# Antibody Fv variants against a Leptospira PF06938 family protein

Target sequence: MARRLDSEIKVLSNGDWIFRGTKIEQRDVLSYFRKNLKEAPDGVYIDNQYGDLSENGYVHLEGYPVNLIRVSEIAGNLTFLTDGGDELSLSELELSTDRDGILIAKKKGNRLLKFKIARNVSAELSKYIEETETGHLLRTTTEKRELKETSEGPEVQLPDEFRNES

Starting Fv, with heavy (HC) and light (LC) chains each numbered sequentially: VH: QVQLVQSGAEVKKPGASVKVSCKASGYVFELFAMNWVRQAPRQGLEWMGMIILFIDETRYAQKFKDRVTMTRDTSTSTVYMELSSLRSEDTAVYYCARNAYINGSPIPAAYWGQGTLVTVSS VL: DIVMTQTPLSLSVTPGQPASISCRSSESLLNKKGNIALYWYLHKPGQPPQLLIYLASNRFSGVPDRFSGSGSGTDFTLKISRVEAEDVGVYYCMQNVKTPPTFGGGTKVEIK

Folding the sequences together gives this model.
């Protein structure tokens, strides 16, 4: 059974990843960590594996840890590329805007782990966005859905046992 | 750019211990696991264990579990492998080897040190 | 521990000709993420081992495209389409689906 520890990683509001006081700048490391982020009821963690060994570490999120950096249309469906190297279809995602009006996504069923939609991707998405009397609608040849305005943000705290509280 | 520089060759008597060092540079030391692999004369490669610096854990092959200790010194970016109760069969070249991360997967032993010959003779 | 069996034990190859090395595991190497945790290393004389192929079929950085890996289940192959003088050494397969990672016995490749 995998243990879940404190990874000692914080993702800052500007998107920087800090490990034990040092900014992580290596693209391969960031891609690996971003691809292996998972959600649990009590937080967001990196699913870190070494063969059949699994050691998982929670991360403290003050900013969005993953960005959708490219979008393409394939067979009438929108597909997004993350900066972790994952491809995600629109049908796997819930899209909305955060409290600052930034487009965000999360996998259906997730509550905590949210993806920031990069500005260039938001610009590309504008051609699929229609104004309605009550807000905005995203329409493709295969899907139609409302873009909800939310008060959400990127923040995810560490589980209580890793916070410095009494 | 990734460099792993190991300590020099050693000659030991049976029953002694040896501590081999592996100094890392060119990357963020604590983000990568480090393996130790050895090769005895005219034999194949044998994994001894690894230190997982990210979570400060070690894993040892069962064969070596009672005789090997792997440690680190973060201030000098150095890992150590100490093998005790040496026997003539422990004569080998000992390598440190760092994992990598490629396309969302950890890749074992992607970058290797130059090797350290340990000779155990009476 | 997973046993890795390599054949042949050695090859003597005319320069420019293909070479094929077989690796068989005692268990499936498919991991929980759907990847085949099989790796190929080359140990040239006087140098440390170097990674050639990761996850059965992917070339590591800087590895020439004359090297290719394939296979599934328990049977795997490394192919060198045109052997060159610099390819001389001992080739090892390794599994990392289960701890401890284990290597095959090696295949020595020589130029005729």
């Amino acid at each position: 059974m995998a243990r879940r520890l404190d990874s000692e990683i914080k993702v800052l509001s500007n998107g920087d990843w800090i490990f034990r006081g040092t900014k992580i700048e290596q693209r391969d490391v960031l891609s690996y960590f971003r691809k292996n982020l998972k959600e649990a009821p009590d937080g967001v963690y990196i699913d870190n594996q070494y063969g059949d060994l699994s050691e998982n570490g929670y991360v403290h999120l003050e900013g969005y840890p993953v960005n959708l950096i490219r979008v393409s249309e394939i067979a009438g469906n929108l597909t997004f590329l993350t900066d972790g190297g994952d491809e995600l279809s629109l049908s796997e995602l819930e899209l909305s805007t955060d409290r600052d009006g930034i487009l965000i996504a999360k996998k259906k069923g997730n509550r905590l782990l949210k993806f920031k939609i990069a500005r260039n991707v938001s610009a590309e998405l504008s051609k699929y966005i229609e104004e309605t009397e009550t807000g905005h609608l995203l329409r493709t040849t295969t899907e139609k859905r409302e873009l909800k305005e939310t008060s959400e943000g990127p923040e995810v705290q560490l589980p209580d046992e890793f916070r410095n509280e009494s | 750019q990734v460099q792993l520089v190991q300590s020099g060759a050693e000659v030991k008597k049976p029953g002694a211990s040896v501590k081999v060092s592996c100094k890392a540079s060119g990357y963020v030391f604590e983000l990568f696991a480090m393996n130790w692999v050895r090769q005895a004369p005219r034999q194949g490669l044998e994994w001894m264990g690894m230190i997982i610096l990210f979570i400060d854990e070690t894993r040892y092959a069962q064969k070596f579990k009672d005789r090997v200790t792997m440690t680190r010194d973060t201030s000098t970016s150095t890992v150590y492998m100490e093998l005790s109760s040496l026997r003539s069969e422990d004569t080998a070249v000992y390598y440190c080897a760092r994992n990598a991360y490629i396309n969302g997967s950890p890749i074992p032993a992607a970058y290797w040190g130059q090797g350290t010959l340990v000779t155990v003779s009476s | 521990d997973i046993v890795m069996t390599q054949t042949p034990l050695s090859l003597s190859v005319t320069p420019g000709q293909p070479a094929s090395i077989s690796c068989r595991s005692s268990e499936s190497l498919l991991n929980k993420k759907g990847n085949i945790a099989l790796y190929w290393y080359l140990h040239k004389p006087g140098q440390p081992p170097q990674l050639l192929i990761y996850l059965a079929s992917n070339r590591f950085s800087g590895v020439p495209d004359r090297f290719s890996g394939s296979g599934s289940g328990t049977d795997f192959t490394l192919k060198i389409s045109r052997v060159e003088a610099e390819d001389v050494g001992v080739y090892y397969c390794m599994q990392n689906v289960k701890t401890p990672p284990t290597f095959g016995g090696g295949t020595k490749v020589e130029i005729k």

All structures and binding effects here are computational predictions, not experimental measurements.

## 1. HC P106I

HC P106, in CDR-H3, rests against target Y32. The model predicts greatly improved binding with isoleucine, and this variant becomes the running best. HC I106 keeps target Y32 and also reaches Y50, so the branched side chain probably fills space between the two rings.

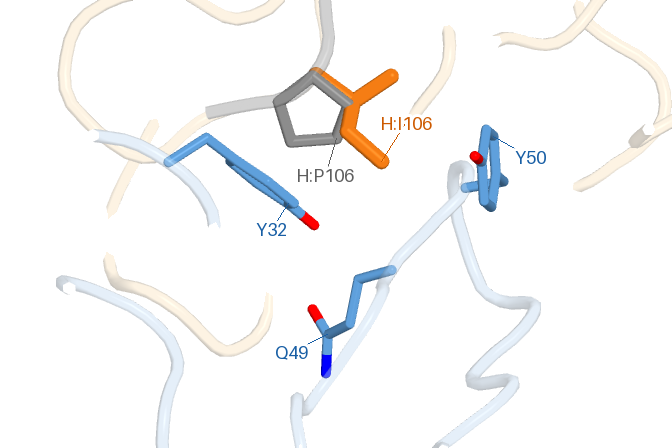
HC P106I beside target Y32, Q49 and Y50, with the old side chain gray, the new one orange and target residues blue. Only one of the repeated predictions is pictured each time, with dashes for its possible hydrogen bonds; some don't hold up in repeat predictions, and the text doesn't count them.

## 2. HC V28Q + HC R98T

HC V28 in CDR-H1 grazes target Q26, while HC R98 in CDR-H3 has no stable contact. This variant is predicted to outperform the running best and replaces it. HC Q28 hydrogen-bonds to the backbone of target K23, E25 and Q26, whereas HC T98 stays uninvolved. Bonds that valine's side chain cannot make are the likely explanation, though the substitutions are not tested separately.

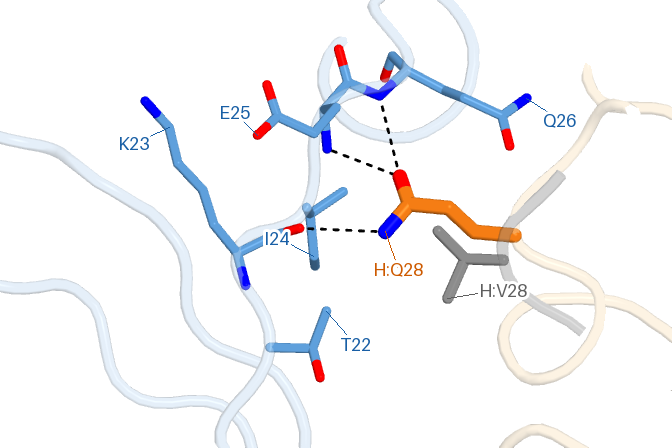
HC V28Q beside target K23, E25 and Q26.

## 3. HC L31W

HC L31 in CDR-H1 sits in a hydrophobic patch of target F19, I24, V29 and F33. The variant is a far weaker predicted binder and is dropped. Tryptophan adds target I9, but target R20 loses its salt bridges to HC E30 and D56 and its hydrogen bond to the HC F54 backbone. The bulky ring may push these partners apart.

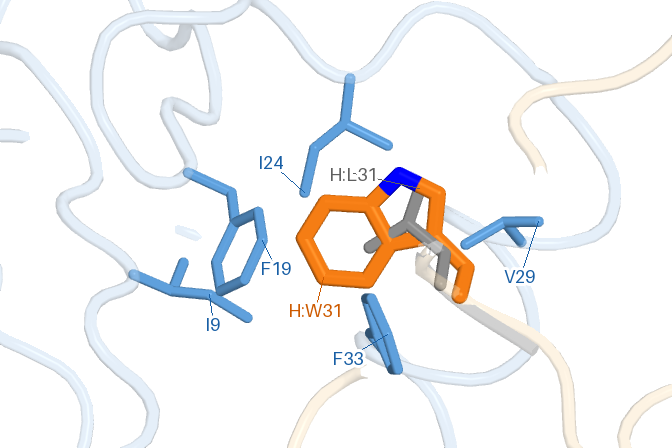
HC L31W among target I9, F19, I24, V29 and F33.

## 4. HC L31I

The same leucine on the hydrophobic patch becomes its isomer. Modelled binding is essentially unaltered, so leucine stays. Isoleucine touches the same target residues, suggesting that size matters more here than branching.

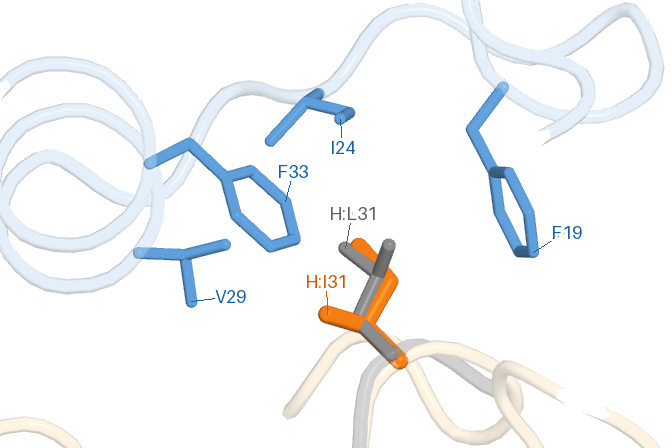
HC L31I among target F19, I24, V29 and F33.

## 5. HC F32W + HC G104E + HC S105D

HC F32 in CDR-H1 lies against target Q26 and V29. In CDR-H3, HC G104 skims target Y32, K35 and N36, and HC S105 brushes target Y32. The variant is predicted to perform far worse than the running best and is set aside. HC E104 gains a salt bridge to target K35, but HC W32 hardly reaches target V29, HC D105 has no lasting partner, and HC D56 loses target R20. Poorer packing may outweigh the new charge pair, but no single substitution can be blamed.

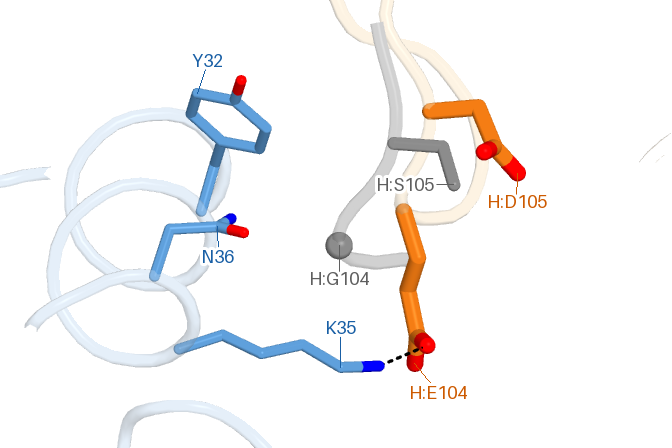
HC G104E + HC S105D near target Y32, K35 and N36.

## 6. HC E30M + HC L31M + LC K33A

HC E30 in CDR-H1 forms a salt bridge with target R20, HC L31 occupies the hydrophobic patch, and LC K33 in CDR-L1 hydrogen-bonds to target N36. The combination is a far weaker computed binder and is not kept. It has no reliable placement on the target, so its contacts are unknown. Removing the polar partners is a plausible cause.

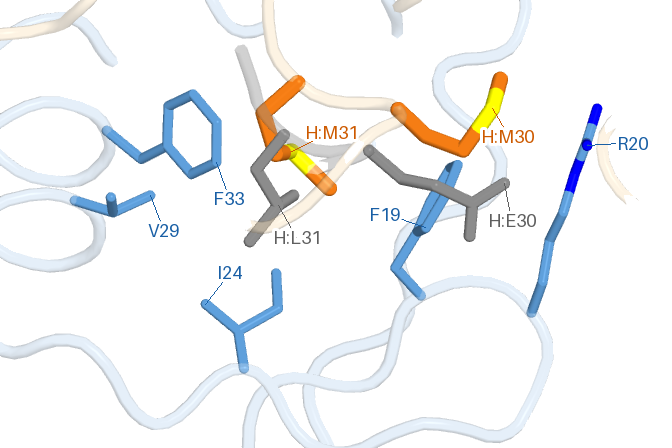
HC E30M + HC L31M with target F19, R20, I24, V29 and F33.

## 7. LC N96S

LC N96 in CDR-L3 makes only glancing contact with target G51. The model gives about the same binding with serine, and the running best stands. Serine likewise just brushes target G51, so neither small polar residue appears to contribute much.

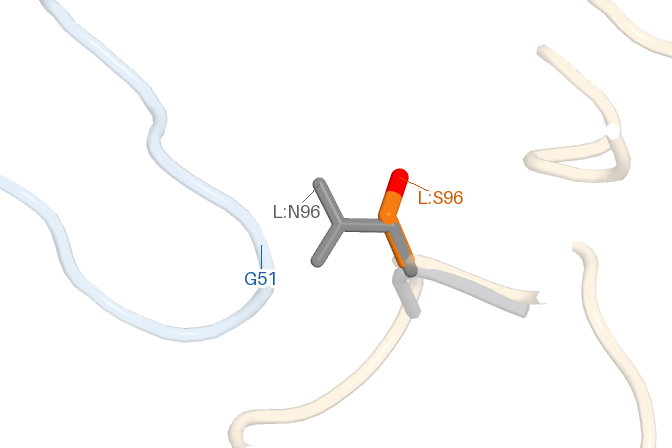
LC N96S near target G51.

## 8. HC E30V

HC E30, the salt-bridge partner of target R20, now changes alone. Predicted performance falls far below the running best, so glutamate stays. The model cannot place this variant with confidence. Valine offers no charge to pair with arginine, which probably explains the drop.

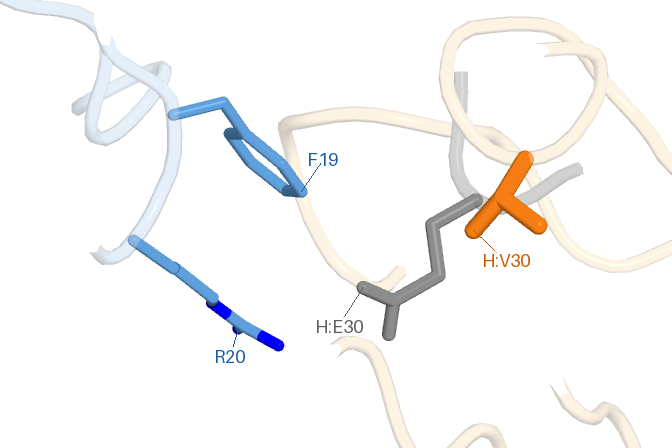
HC E30V with target F19 and R20.

## 9. LC N96F

LC N96, at the edge of target G51, becomes aromatic. The variant is a stronger predicted binder and becomes the running best. The ring lies against target Y50 and G51, probably covering surface that asparagine and serine cannot reach. Elsewhere, LC K32 meets target Q49, while HC R59 loses a salt bridge to target E55.

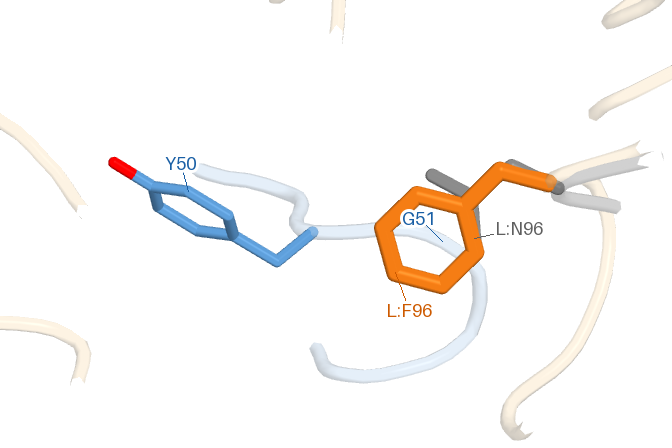
LC N96F beside target Y50 and G51.

## 10. LC F96L

LC F96, against target Y50 and G51, becomes leucine. The model predicts impaired binding, and phenylalanine is retained. Leucine reaches both residues, so the contacts alone do not explain the loss. A flat ring may fit this tyrosine and glycine surface more closely.

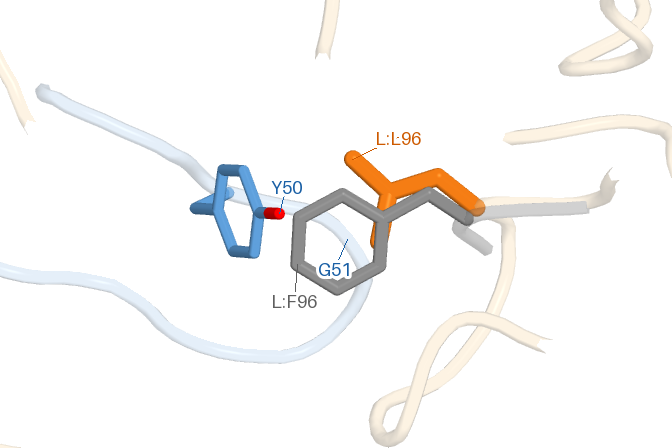
LC F96L beside target Y50 and G51.

## 11. HC Q28W + HC F32I + HC R59W

HC Q28 bonds to the backbone of target K23, E25 and Q26, HC F32 touches target Q26 and V29, and HC R59 in CDR-H2 leans on target L53. The variant is expected to perform worse than the running best and is dropped. HC W28 trades the hydrogen bonds for packing with target F19, T22 and K23, HC I32 disengages, and HC W59 keeps target L53. The CDR-H1 losses are the likeliest cause, though neither is isolated.

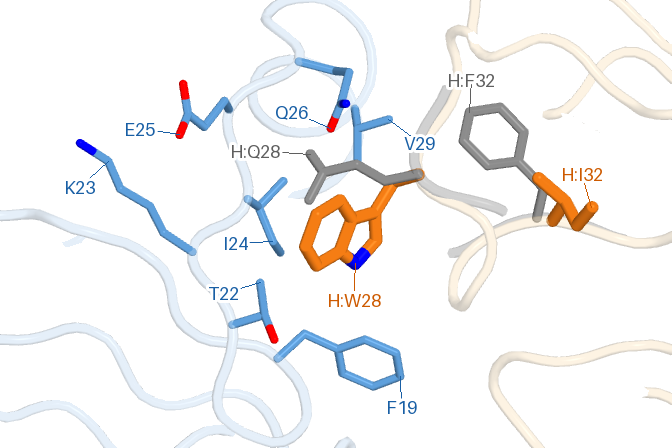
HC Q28W + HC F32I near target F19, T22, K23, E25, Q26 and V29.

## 12. HC E30L

Leucine replaces HC E30 opposite target R20. The result is a far weaker predicted binder, and it is not kept. No dependable complex emerges. Leucine is closer to glutamate in size than valine is, so the missing carboxylate looks like their shared problem.

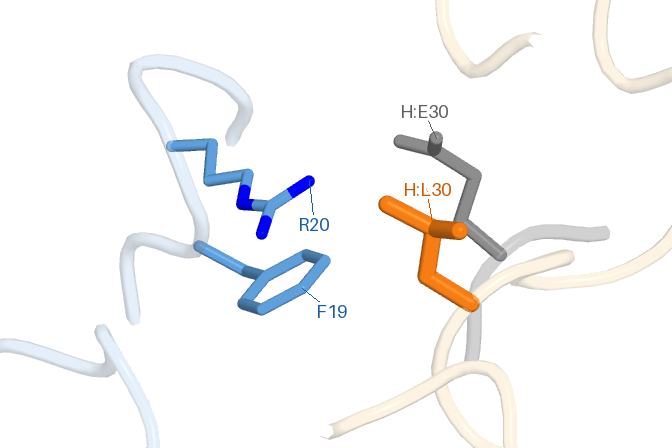
HC E30L with target F19 and R20.

## 13. HC Y101L + HC N103F + LC T99N

In CDR-H3, HC Y101 covers target V29 and Y32, and HC N103 grazes target K35. LC T99 in CDR-L3 hydrogen-bonds to target D52 through both backbone and side chain. Modelled binding is severely impaired, leaving the running best unchanged. The arrangement is too uncertain to show new contacts. Losing the tyrosine ring from the target helix may matter, but so may either other substitution.

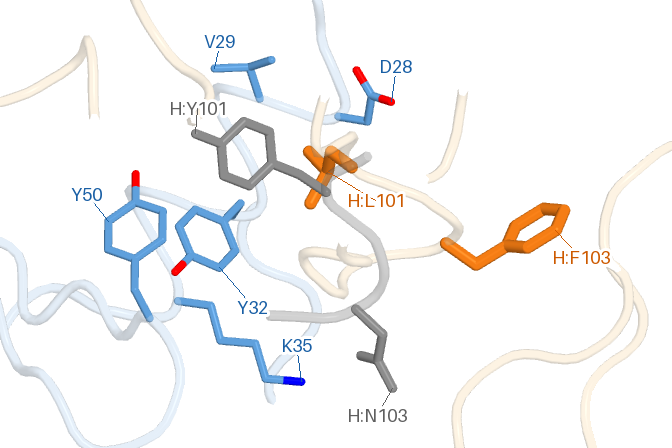
HC Y101L + HC N103F with target V29, Y32 and K35.

## 14. HC I55S + HC T98R + LC T99L

HC I55 in CDR-H2 touches target L5 and E55, HC T98 has no steady partner, and LC T99 bonds to target D52. The variant is predicted to perform better than the running best, and all three substitutions carry forward. HC S55 hydrogen-bonds to target E55. LC L99 gives up the side-chain bond to target D52, keeps the backbone one and adds packing with target L53. HC R98, the starting residue, still makes no stable contact. A hydroxyl beside an acid and a leucine beside a leucine both plausibly help, but their shares are unknown.

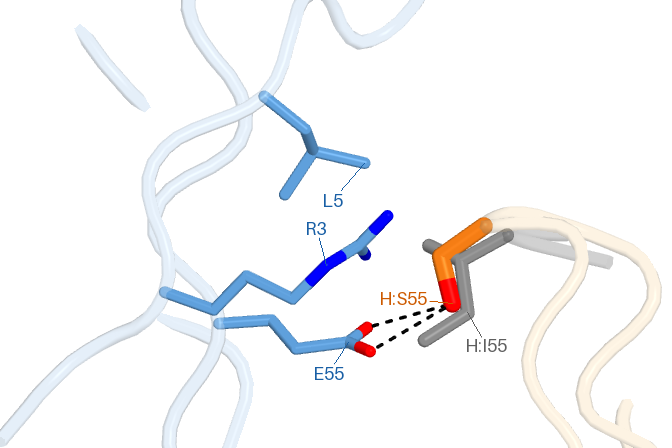
HC I55S near target R3, L5 and E55.

## 15. HC F54Y

HC F54 in CDR-H2 nestles among target S7, I9, F19 and F33, with its backbone bonded to target R20. The variant is a similarly effective predicted binder, so phenylalanine stays. Tyrosine keeps these contacts except target I9. Its hydroxyl seems tolerated without adding a bond.

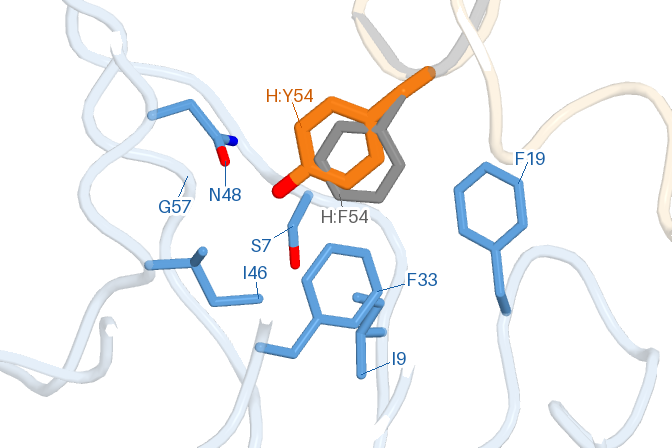
HC F54Y among target S7, I9, F19 and F33.

## 16. HC G104R

In the running best, the HC G104 backbone hydrogen-bonds to target N36. The model predicts sharply impaired binding with arginine, and glycine is kept. No trustworthy binding geometry results. A long side chain may crowd the target helix, or the loop may need a conformation that favors glycine.

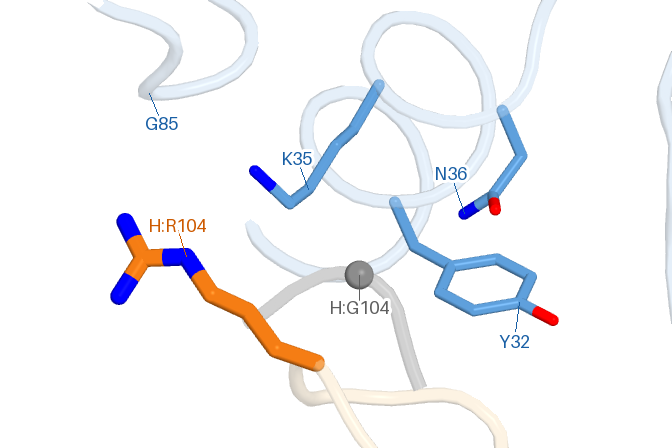
HC G104R with target Y32, K35 and N36.

## 17. HC I52L + HC E57Q

In CDR-H2, HC I52 touches target Y50, and HC E57 forms a salt bridge with target R3 while lying near the like-charged target E55. Predicted performance is on par with the running best, which stays. HC L52 extends to target L53 and E55, but HC Q57 loses contact, and HC E30 loses its bridge to target R20. Added packing and reduced repulsion may offset the lost charge pairs.

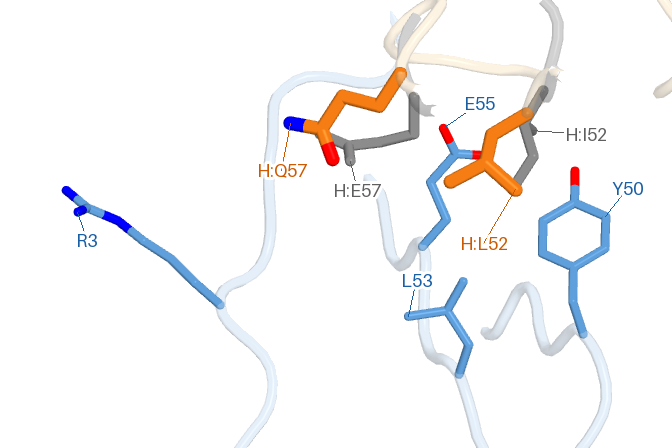
HC I52L + HC E57Q near target R3, Y50, L53 and E55.

## The best design and what the target wants

Variant 14 is the overall best, with far better predicted binding than the start. It carries HC V28Q + HC I55S + HC P106I + LC N96F + LC T99L.

Final sequence: VH: QVQLVQSGAEVKKPGASVKVSCKASGYQFELFAMNWVRQAPRQGLEWMGMIILFSDETRYAQKFKDRVTMTRDTSTSTVYMELSSLRSEDTAVYYCARNAYINGSIIPAAYWGQGTLVTVSS VL: DIVMTQTPLSLSVTPGQPASISCRSSESLLNKKGNIALYWYLHKPGQPPQLLIYLASNRFSGVPDRFSGSGSGTDFTLKISRVEAEDVGVYYCMQFVKLPPTFGGGTKVEIK

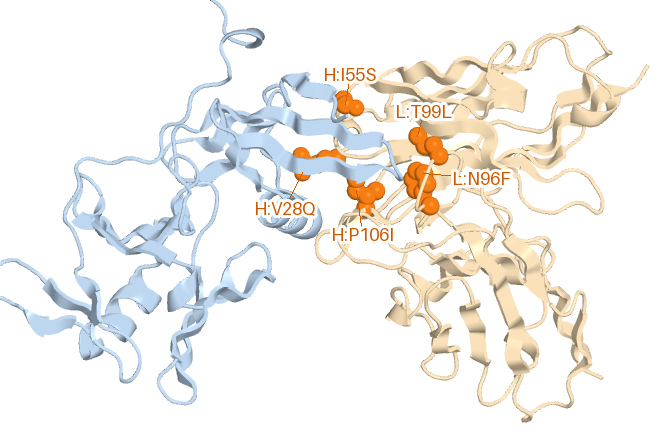
The final complex, with the target pale blue, the binder pale orange and side chains that differ from the start as orange spheres.

The predictions most clearly favor hydrophobic cover around target Y50: isoleucine at HC 106, which also reaches target Y32, and phenylalanine over leucine or small polar residues at LC 96. The patch around target F19 and F33 suits a medium aliphatic residue at HC 31 and accepts phenylalanine or tyrosine at HC 54.

Around these patches, they favor glutamate at HC 30 facing target R20, and glycine at HC 104 beside target N36. Support comes only from combined substitutions for glutamine at HC 28, phenylalanine at HC 32, serine at HC 55, tyrosine at HC 101 and leucine at LC 99.

The predictions argue against hydrophobic residues at HC 30, tryptophan at HC 31 and long charged side chains at HC 104. Extra bulk appears useful where it reaches uncovered surface, and costly where it disrupts the polar network around target R20.